Interviewer: The target is flavodoxin from Candidatus Caldatribacterium: MVKSLIVVVSVHHGNTRRVAQAIGEVLESQIREPEELAPEDLAAFDLVGFGSGIYFGKFHERLVAFVERLSCGQGQKVFVFSTSGLGRASANRPLEELLRQKGFAVLGSFTCKGYDTFGVLRVFGGINRGKPGEKELGKARKFARFLRILVAEGGENHA

The starting design is a minibinder of 63 residues: MRRVVFEDENGRLRVRLADDDEEIDVPLSETAFVYDDDGYLRAIIIRDADGDEMTLYFPPPSN

Modelled complex:
């Protein structure tokens, strides 16, 4: 099994931690928050994931700040994942691009809806109650299984 | 000695893992394939009816 780490920031409802746990069960990953790590710790892993909720269209600032402190990735394999009320995959793209600019090889990106009570949504009792549930966690596990294939094969693609 | 197999069967994309017998399948109707100018597959995007999405990226050959 590939040695893997998931760096997660999960606040409020625990949405992203549940997704991280589902992915980590498949990949047998260590799961840590940014504050538990120094950038140098990532070098011990073959695959590193980065995940948080989406706030104002962006990954949580604690996660982004940690990624900004990373040195050149030298092709190290990474993935990103998020949860949000709207579940827009476009919210993942800035972090993917930041990682690519730092020399990491982004293998995949996952997003799903999560329970959101931000702002006026609190008045209506939030949206996506109960999410991520087993359906969304099953999707996260499927994403992890694809990642396992990509890492094991060295990531080469033959036409 | 197949490691990864992509199959279209009855409108479903099936992917076998190299190290076990478990298959991953997804509806082909939920799947988009992105190719580069040389014809190599660079990404698979899977977006389901709930709007949840995964993207898998493939590096260029010989890298």
């Amino acid at each position: 099994m590939v040695k893997s780490l998931i760096v997660v920031v999960s606040v409020h409802h625990g949405n992203t931690r549940r997704v991280a746990q589902a992915i980590g069960e498949v990949l047998e990953s260590q799961i840590r928050e940014p504050e538990e790590l120094a950038p140098e710790d990532l070098a011990a892993f073959d695959l590193v994931g980065f995940g948080s909720g989406i706030y104002f269209g962006k990954f949580h600032e604690r996660l982004v700040a940690f990624v900004e402190r990373l040195s050149c990735g030298q092709g190290q394999k990474v993935f990103v994942f998020s949860t949000s009320g709207l579940g827009r995959a476009s919210a993942n793209r800035p972090l993917e691009e930041l990682l690519r600019q730092k020399g990491f090889a982004v293998l995949g990106s996952f997003t799903c809806k999560g329970y959101d009570t931000f702002g006026v949504l609190r008045v209506f009792g939030g949206i996506n109650r109960g999410k991520p549930g087993e359906k969304e966690l099953g999707k996260a596990r499927k994403f992890a299984r694809f990642l396992r294939i990509l890492v094991a094969e060295g990531g080469e693609n033959h036409a | 000695m197949r490691r990864v197999v992509f199959e279209d069967e009855n409108g479903r994309l099936r992917v076998r893992l190299a190290d076990d017998d478990e298959e991953i399948d997804v509806p082909l109707s939920e799947t988009a394939f992105v190719y580069d100018d040389d014809g190599y597959l660079r990404a698979i995007i899977i977006r389901d009816a709930d709007g949840d999405e995964m993207t898998l990226y493939f590096p260029p050959p010989s890298n």

Where does it sit?

Designer: Binder residues 53 to 57 pair their backbone with target Thr111, Ser109 and Leu107. Alongside, the target offers a hydrophobic patch of Phe143, Phe146 and Leu150, flanked by Glu136, Lys139 and Lys142. Every residue we discuss numbered above 63 is the target's. The structures and the changes in binding are all computed, and none has been checked by measurement.

Interviewer: The first step changes Leu17 to Ile, Ile24 to Leu and Glu53 to Tyr. What do those residues touch?

Designer: Leu17 meets target Ile149, and Ile24 lies against Lys142, Arg145, Phe146 and Ile149. Glu53 touches Ala89 and forms a salt bridge with Arg93. The variant ranks about level with the start. Ile17 keeps its contact, Leu24 retains only Phe146, and Tyr53 turns to Phe110 and Lys139, so gains may offset losses.

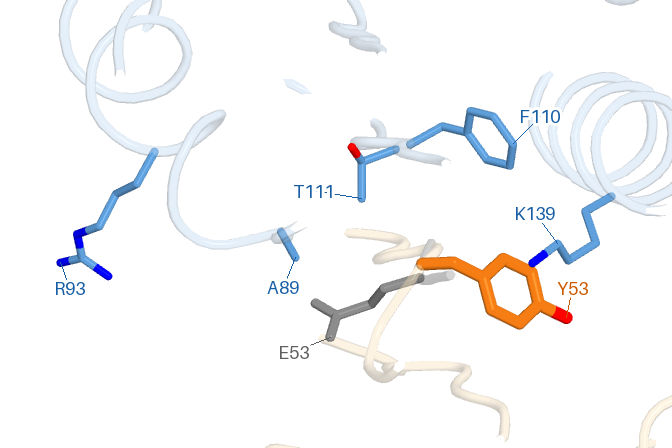
Glu53 to Tyr near target Ala89, Arg93, Phe110 and Lys139, with the old side chain gray, the new orange and target residues blue. Dashes in these pictures mark polar contacts in a single prediction; only those that persist from model to model count as bonds in the text.

Interviewer: What about Asp20 to Trp and Pro59 to Gln?

Designer: Both are in loops, Asp20 without a lasting partner and Pro59 against target Gly155. Predicted binding is essentially unchanged. Trp20 finds no partner and Gln59 only grazes Ala105, suggesting peripheral positions.

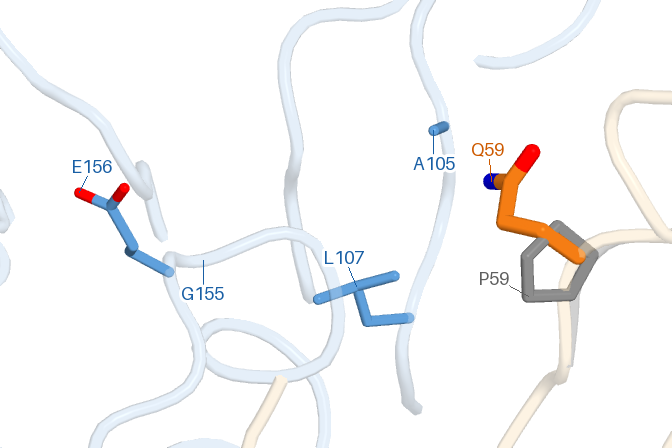
Pro59 to Gln near target Ala105 and Gly155.

Interviewer: And Arg16 to Met with Ser62 to Gln?

Designer: Arg16 brushes target Ile149, and Ser62, in the tail, brushes Glu156. The rank holds steady. Both faint contacts fade, so they probably contribute little.

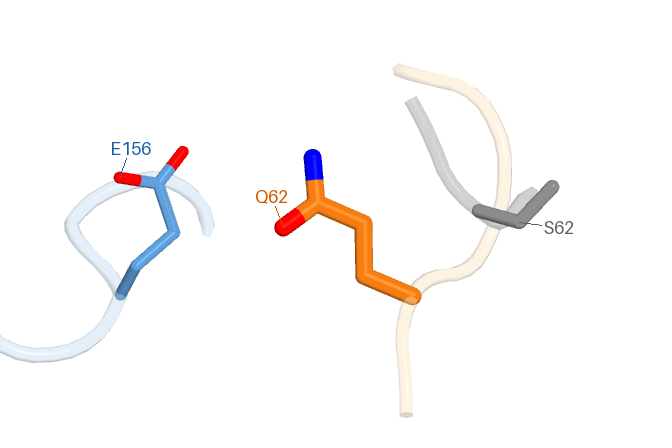
Ser62 to Gln near target Glu156.

Interviewer: Next come Glu22 to Gln, Asp37 to Glu and Thr55 to Val.

Designer: Glu22 forms a salt bridge with target Arg145, Asp37 has no regular contact, and Thr55 pairs its backbone with Ser109. The design ranks about the same. Gln22 hydrogen-bonds to Arg148, perhaps compensating for the bridge, Glu37 stays free, and Val55 preserves the pairing.

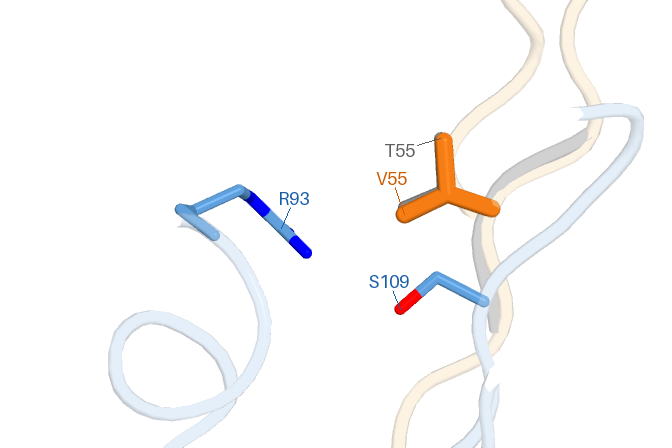
Thr55 to Val near target Arg93 and Ser109.

Interviewer: How do Glu23 to Asp and Pro59 to Asn fare?

Designer: The backbone of Glu23 bonds to target Arg145, while Pro59 rests on Gly155. No real change in binding is expected. Asp23 keeps the bond, which needs no particular side chain, and Asn59 gives up an apparently dispensable contact.

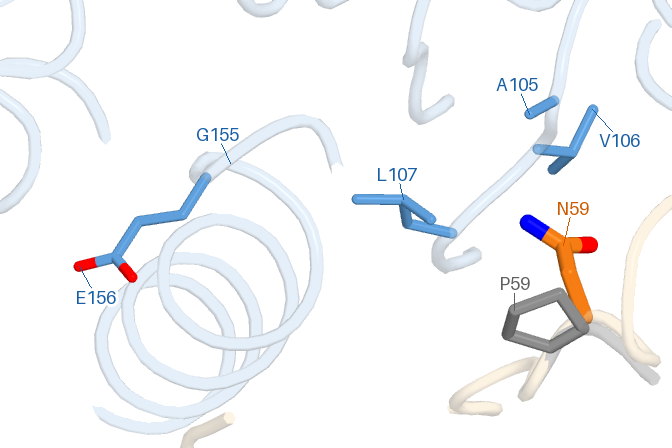
Pro59 to Asn near target Ala105, Gly155 and Glu156.

Interviewer: What happens with Ile46 to Glu and Phe58 to Val?

Designer: These strand residues cover the target's hydrophobic patch, Ile46 at Phe146 and Phe58 at Leu150 and nearby Asn157. The variant is a poorer predicted binder. Glu46 gains a salt bridge with Lys142, but Val58 scarcely reaches Leu150. Lost nonpolar contact probably outweighs the new bridge, though either mutation could be responsible.

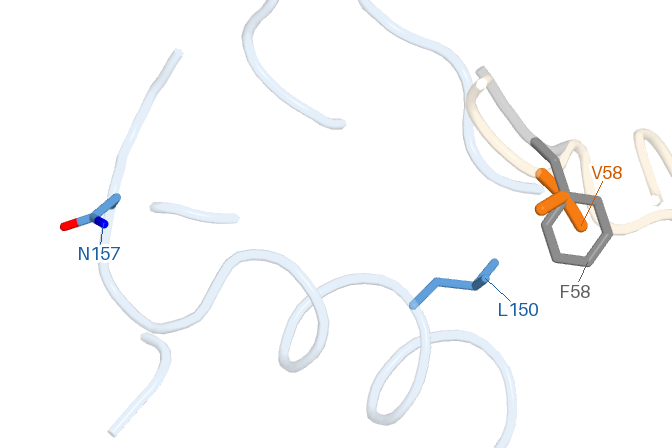
Phe58 to Val near target Leu150 and Asn157.

Interviewer: And Glu22 to Gln with Thr55 to Val, leaving Asp37 alone?

Designer: Again, Glu22 starts bridged to target Arg145 and Thr55 paired with Ser109. This roughly ties the running best, which is still the start. Gln22 now leans on Ile149 and Val55 stays paired, so the bridge and the threonine hydroxyl both look replaceable here.

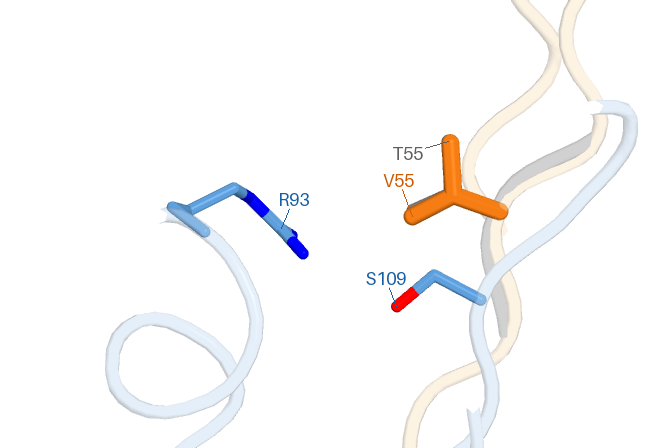
Thr55 to Val beside target Ser109 and Arg93.

Interviewer: What of Gly51 to Leu and Met54 to Leu?

Designer: On the pairing strand, Gly51 skims target Gly87 and Lys113, while Met54 nestles against Lys142, Phe143 and Phe146. The design ranks worse. Leu51 adds no contact, and Leu54 loses Lys142. Methionine's reach or glycine's backbone freedom may matter, but this step cannot separate them.

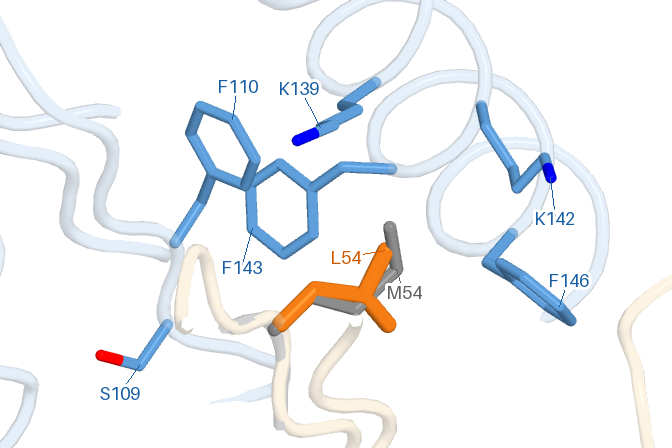
Met54 to Leu near target Lys142, Phe143 and Phe146.

Interviewer: Then there is Glu7 to Arg with Asp48 to Trp.

Designer: Both sit in strands. Glu7 has no settled target partner, and Asp48 forms a salt bridge with Lys139. The variant is predicted to bind more tightly, and both mutations enter the running best. Trp48 lies against Lys139, plausibly because its broad ring suits the lysine's hydrocarbon stem. Arg7 finds no partner, though an indirect contribution is possible.

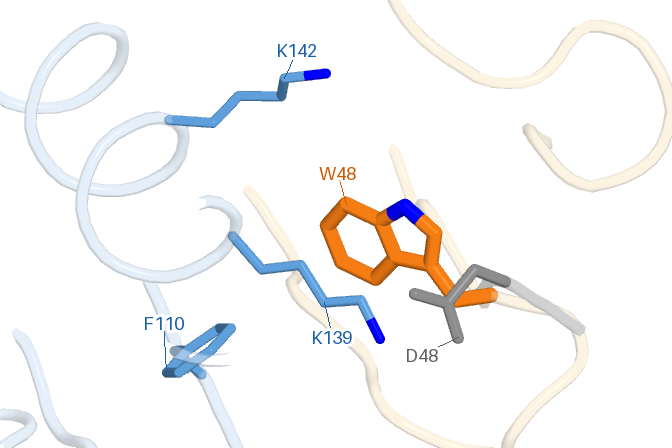
Asp48 to Trp near target Phe110, Lys139 and Lys142.

Interviewer: How about Leu17 to Glu, Asp52 to Ala and Pro59 to Lys?

Designer: In the running best, Leu17 touches target Phe146, Ile149 and Leu150, and Pro59 grazes Asn157. Asp52 meets Cys112, bonds to the Lys113 backbone and bridges to Lys139, but sits near negatively charged Glu136. The result is far superior by the score, so all three mutations carry forward.

The binder shifts its pose. Ala52 keeps only Cys112, Glu17 and Lys59 have no lasting contacts, Glu22 loses its salt bridges, and Glu23 gains one with Arg93. Relief of charge repulsion may help, as may the new seating, but no single mutation can take the credit.

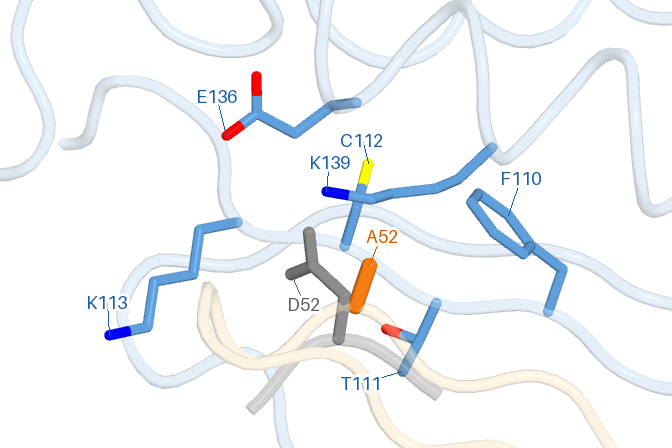
Asp52 to Ala near target Cys112, Lys113, Glu136 and Lys139.

Interviewer: What follows from Asp50 to Glu and Ala52 to Gly?

Designer: Asp50, in a loop near target Glu136, bridges to Lys139, and Ala52 rests on Cys112. This is expected to be a much weaker binder. Both new residues make only glancing contacts. The longer acid probably misplaces its charge, while glycine lacks a methyl group to set against Cys112.

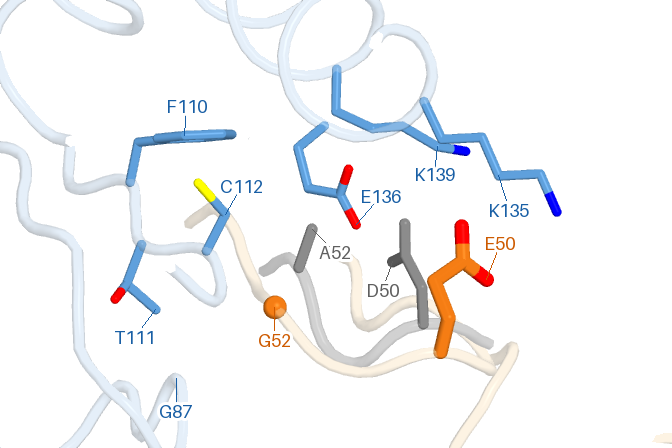
Asp50 to Glu and Ala52 to Gly near target Cys112, Glu136 and Lys139.

Interviewer: And Glu53 to Ala with Leu56 to Phe?

Designer: Glu53 touches target Ala89, and Leu56 fits among Phe143, Phe146 and Leu150. The design ranks far worse. Ala53 loses Ala89. Phe56 adds Leu147, but binder Met54 loses Phe146 and Phe58 loses Leu150, so the larger ring may crowd out its neighbours.

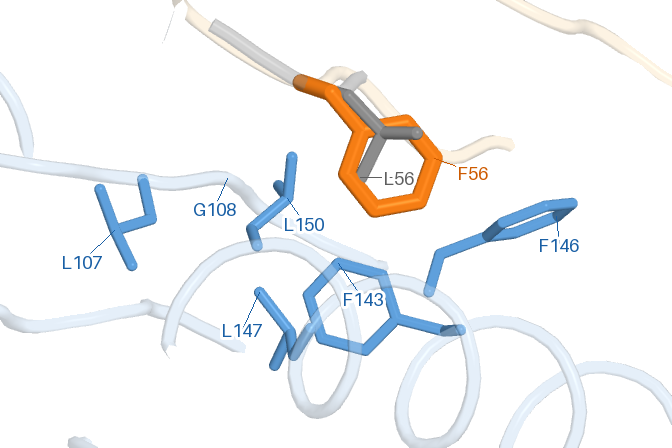
Leu56 to Phe among target Phe143, Phe146, Leu147 and Leu150.

Interviewer: What about Glu23 to Gln and Phe58 to Ile?

Designer: Glu23 touches target Ser90 and bridges to Arg93, while Phe58 covers Leu150. Predicted binding stays about level. Both replacements touch those partners only lightly, and binder Thr55 gains a hydrogen bond to Arg93, which may compensate. Neither the bridge nor the ring seems essential.

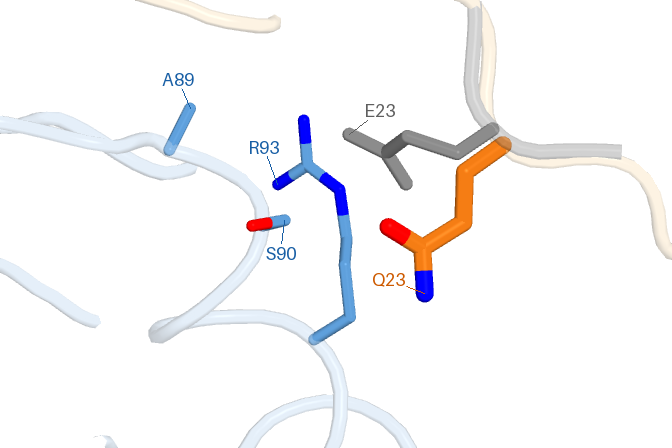
Glu23 to Gln near target Ser90 and Arg93.

Interviewer: The next step combines Ala52 to Thr, Glu53 to Leu and Leu56 to His.

Designer: The originals contact target Cys112, Ala89 and the hydrophobic patch, respectively. The variant is far inferior by the score. Thr52 adds Phe110 and Lys139, and Leu53 keeps Ala89, but His56 loses Leu150 and binder Met54 loses Phe146. A polar ring in the oily patch is a plausible cause, though it is not isolated.

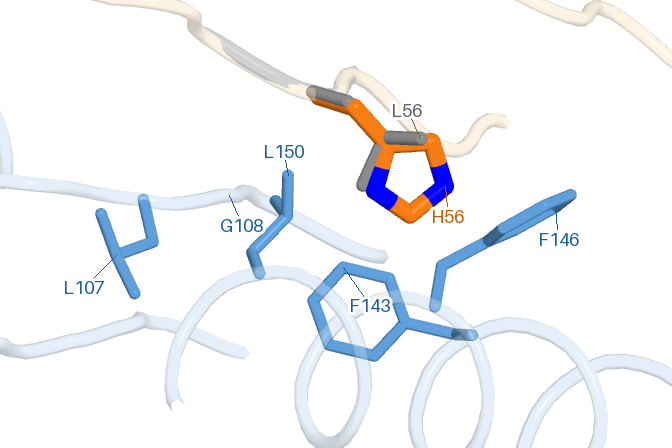
Leu56 to His among target Phe143, Phe146 and Leu150.

Interviewer: How do Glu53 to Lys and Phe58 to Asp compare?

Designer: Glu53 lies against target Ala89 and Phe58 against Leu150. The design is predicted to bind far more weakly. Lys53 keeps the old contacts, but Asp58 hardly reaches Leu150, the pose moves, and binder Glu23 loses Arg93. An acid probably suits Leu150 poorly, and lysine may be unwelcome near Arg93.

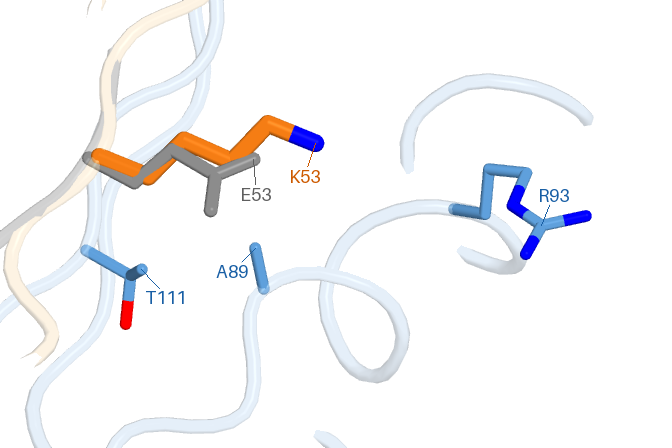
Glu53 to Lys near target Ala89, Arg93 and Thr111.

Interviewer: What about Trp48 to Asp, Glu53 to Ile and Thr55 to Ile?

Designer: Trp48 touches target Lys139, Glu53 touches Ala89, and Thr55 pairs with Ser109. This is a much poorer predicted binder. The isoleucines stay paired and add packing at Thr111 and Ser109. Asp48 still meets Lys139, but binder Asp50 loses its bridge there, and Ala52 trades Cys112 for Lys139. Removing the ring may unsettle this corner, although the isoleucines could share the blame.

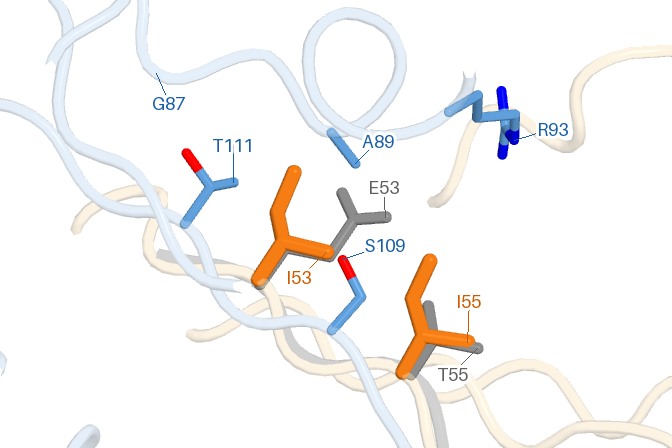
Glu53 to Ile and Thr55 to Ile near target Ala89, Ser109 and Thr111.

Interviewer: And Trp48 to Glu, Glu53 to Asn and Met54 to Tyr?

Designer: Trp48 meets target Lys139, Glu53 meets Ala89, and Met54 spans Phe143 and Phe146. The combination ranks far worse. Glu48 adds a bridge to Lys142, and Asn53 keeps its contacts. Tyr54 leaves Phe146 for Phe110, Lys139 and Lys142, while binder Ala52 loses Cys112. The added contacts apparently cannot replace the original hydrophobic fit.

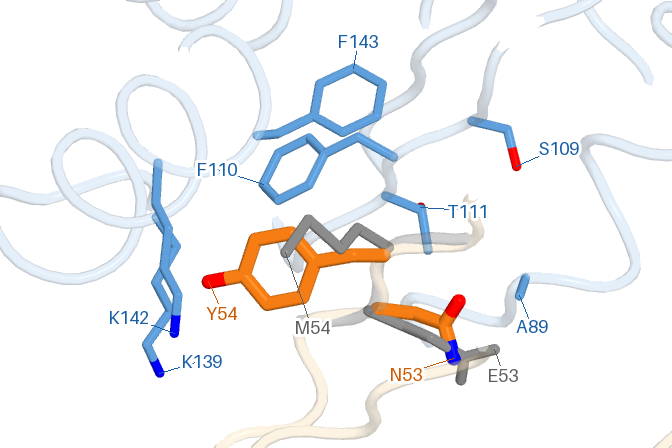
Met54 to Tyr and Glu53 to Asn near target Ala89, Phe110, Lys142 and Phe143.

Interviewer: What comes of Asp50 to Thr, Ala52 to Gly and Phe58 to Gly?

Designer: Their target partners are Lys139, Cys112 and Leu150, in that order. A far weaker binder is expected. Thr50 hydrogen-bonds to Lys139, Gly52 makes a backbone bond with Gly87, and Gly58 loses touch. Those bonds probably fail to repay the lost salt bridge and nonpolar contact, and glycines may loosen the strand.

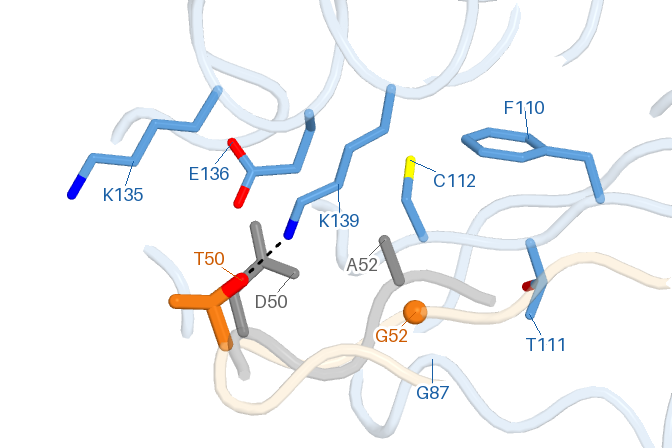
Asp50 to Thr and Ala52 to Gly near target Gly87, Cys112 and Lys139.

Interviewer: And Asp50 to Arg with Tyr57 to Asn?

Designer: Asp50 bridges to target Lys139. Tyr57 hydrogen-bonds to Glu96 and lies across Val106, Leu107 and Gly108. By the score, the variant is far inferior. Arg50 sits against positively charged Lys135, while Asn57 bonds to the Val106 and Leu107 backbones but loses Glu96 and Gly108. Both repulsion and the missing ring may contribute.

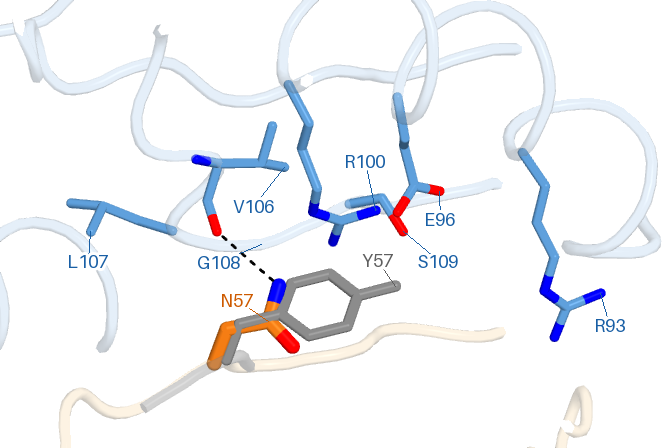
Tyr57 to Asn near target Glu96, Val106, Leu107 and Gly108.

Interviewer: Which design is best overall?

Designer: It carries Glu7 to Arg, Leu17 to Glu, Asp48 to Trp, Asp52 to Ala and Pro59 to Lys. It ranks far better than the start and has a confidently predicted interface: MRRVVFRDENGRLRVREADDDEEIDVPLSETAFVYDDDGYLRAIIIRWADGAEMTLYFKPPSN

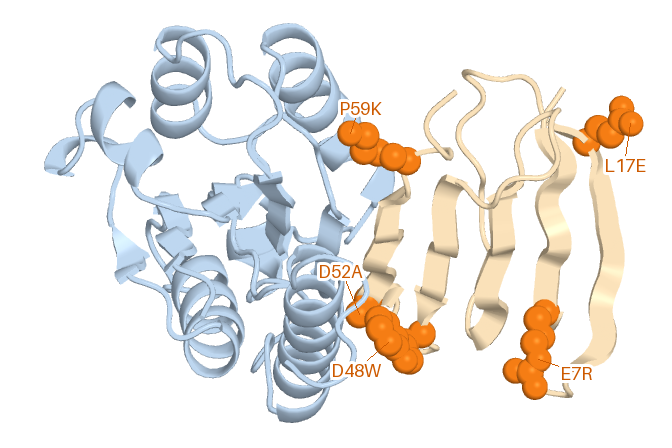
The final complex, with the target pale blue, the binder pale orange and side chains that differ from the start as orange spheres.

Interviewer: So what does this target want from a binder?

Designer: The predictions favor a strand paired with target Leu107, Ser109 and Thr111, presenting hydrophobic side chains of fitting size to Phe143, Phe146 and Leu150. That means flexible Met54, aliphatic Leu56 and a sizeable nonpolar residue at 58, either Phe or perhaps Ile. Tyr57 supplies a ring and a hydrogen bond to target Glu96. Around target Lys139 and Cys112, they favor aromatic Trp48, the short acid Asp50 and small, neutral Ala52. Glu53 is prudent to keep, though it never changes alone, while outer loop positions look tolerant.

They disfavor polar residues or extra bulk in the hydrophobic patch, glycine at 52 or 58, positive charge beside target Lys135, and probably an acid at 52. Because the mutations come in groups, each of these preferences is an inference.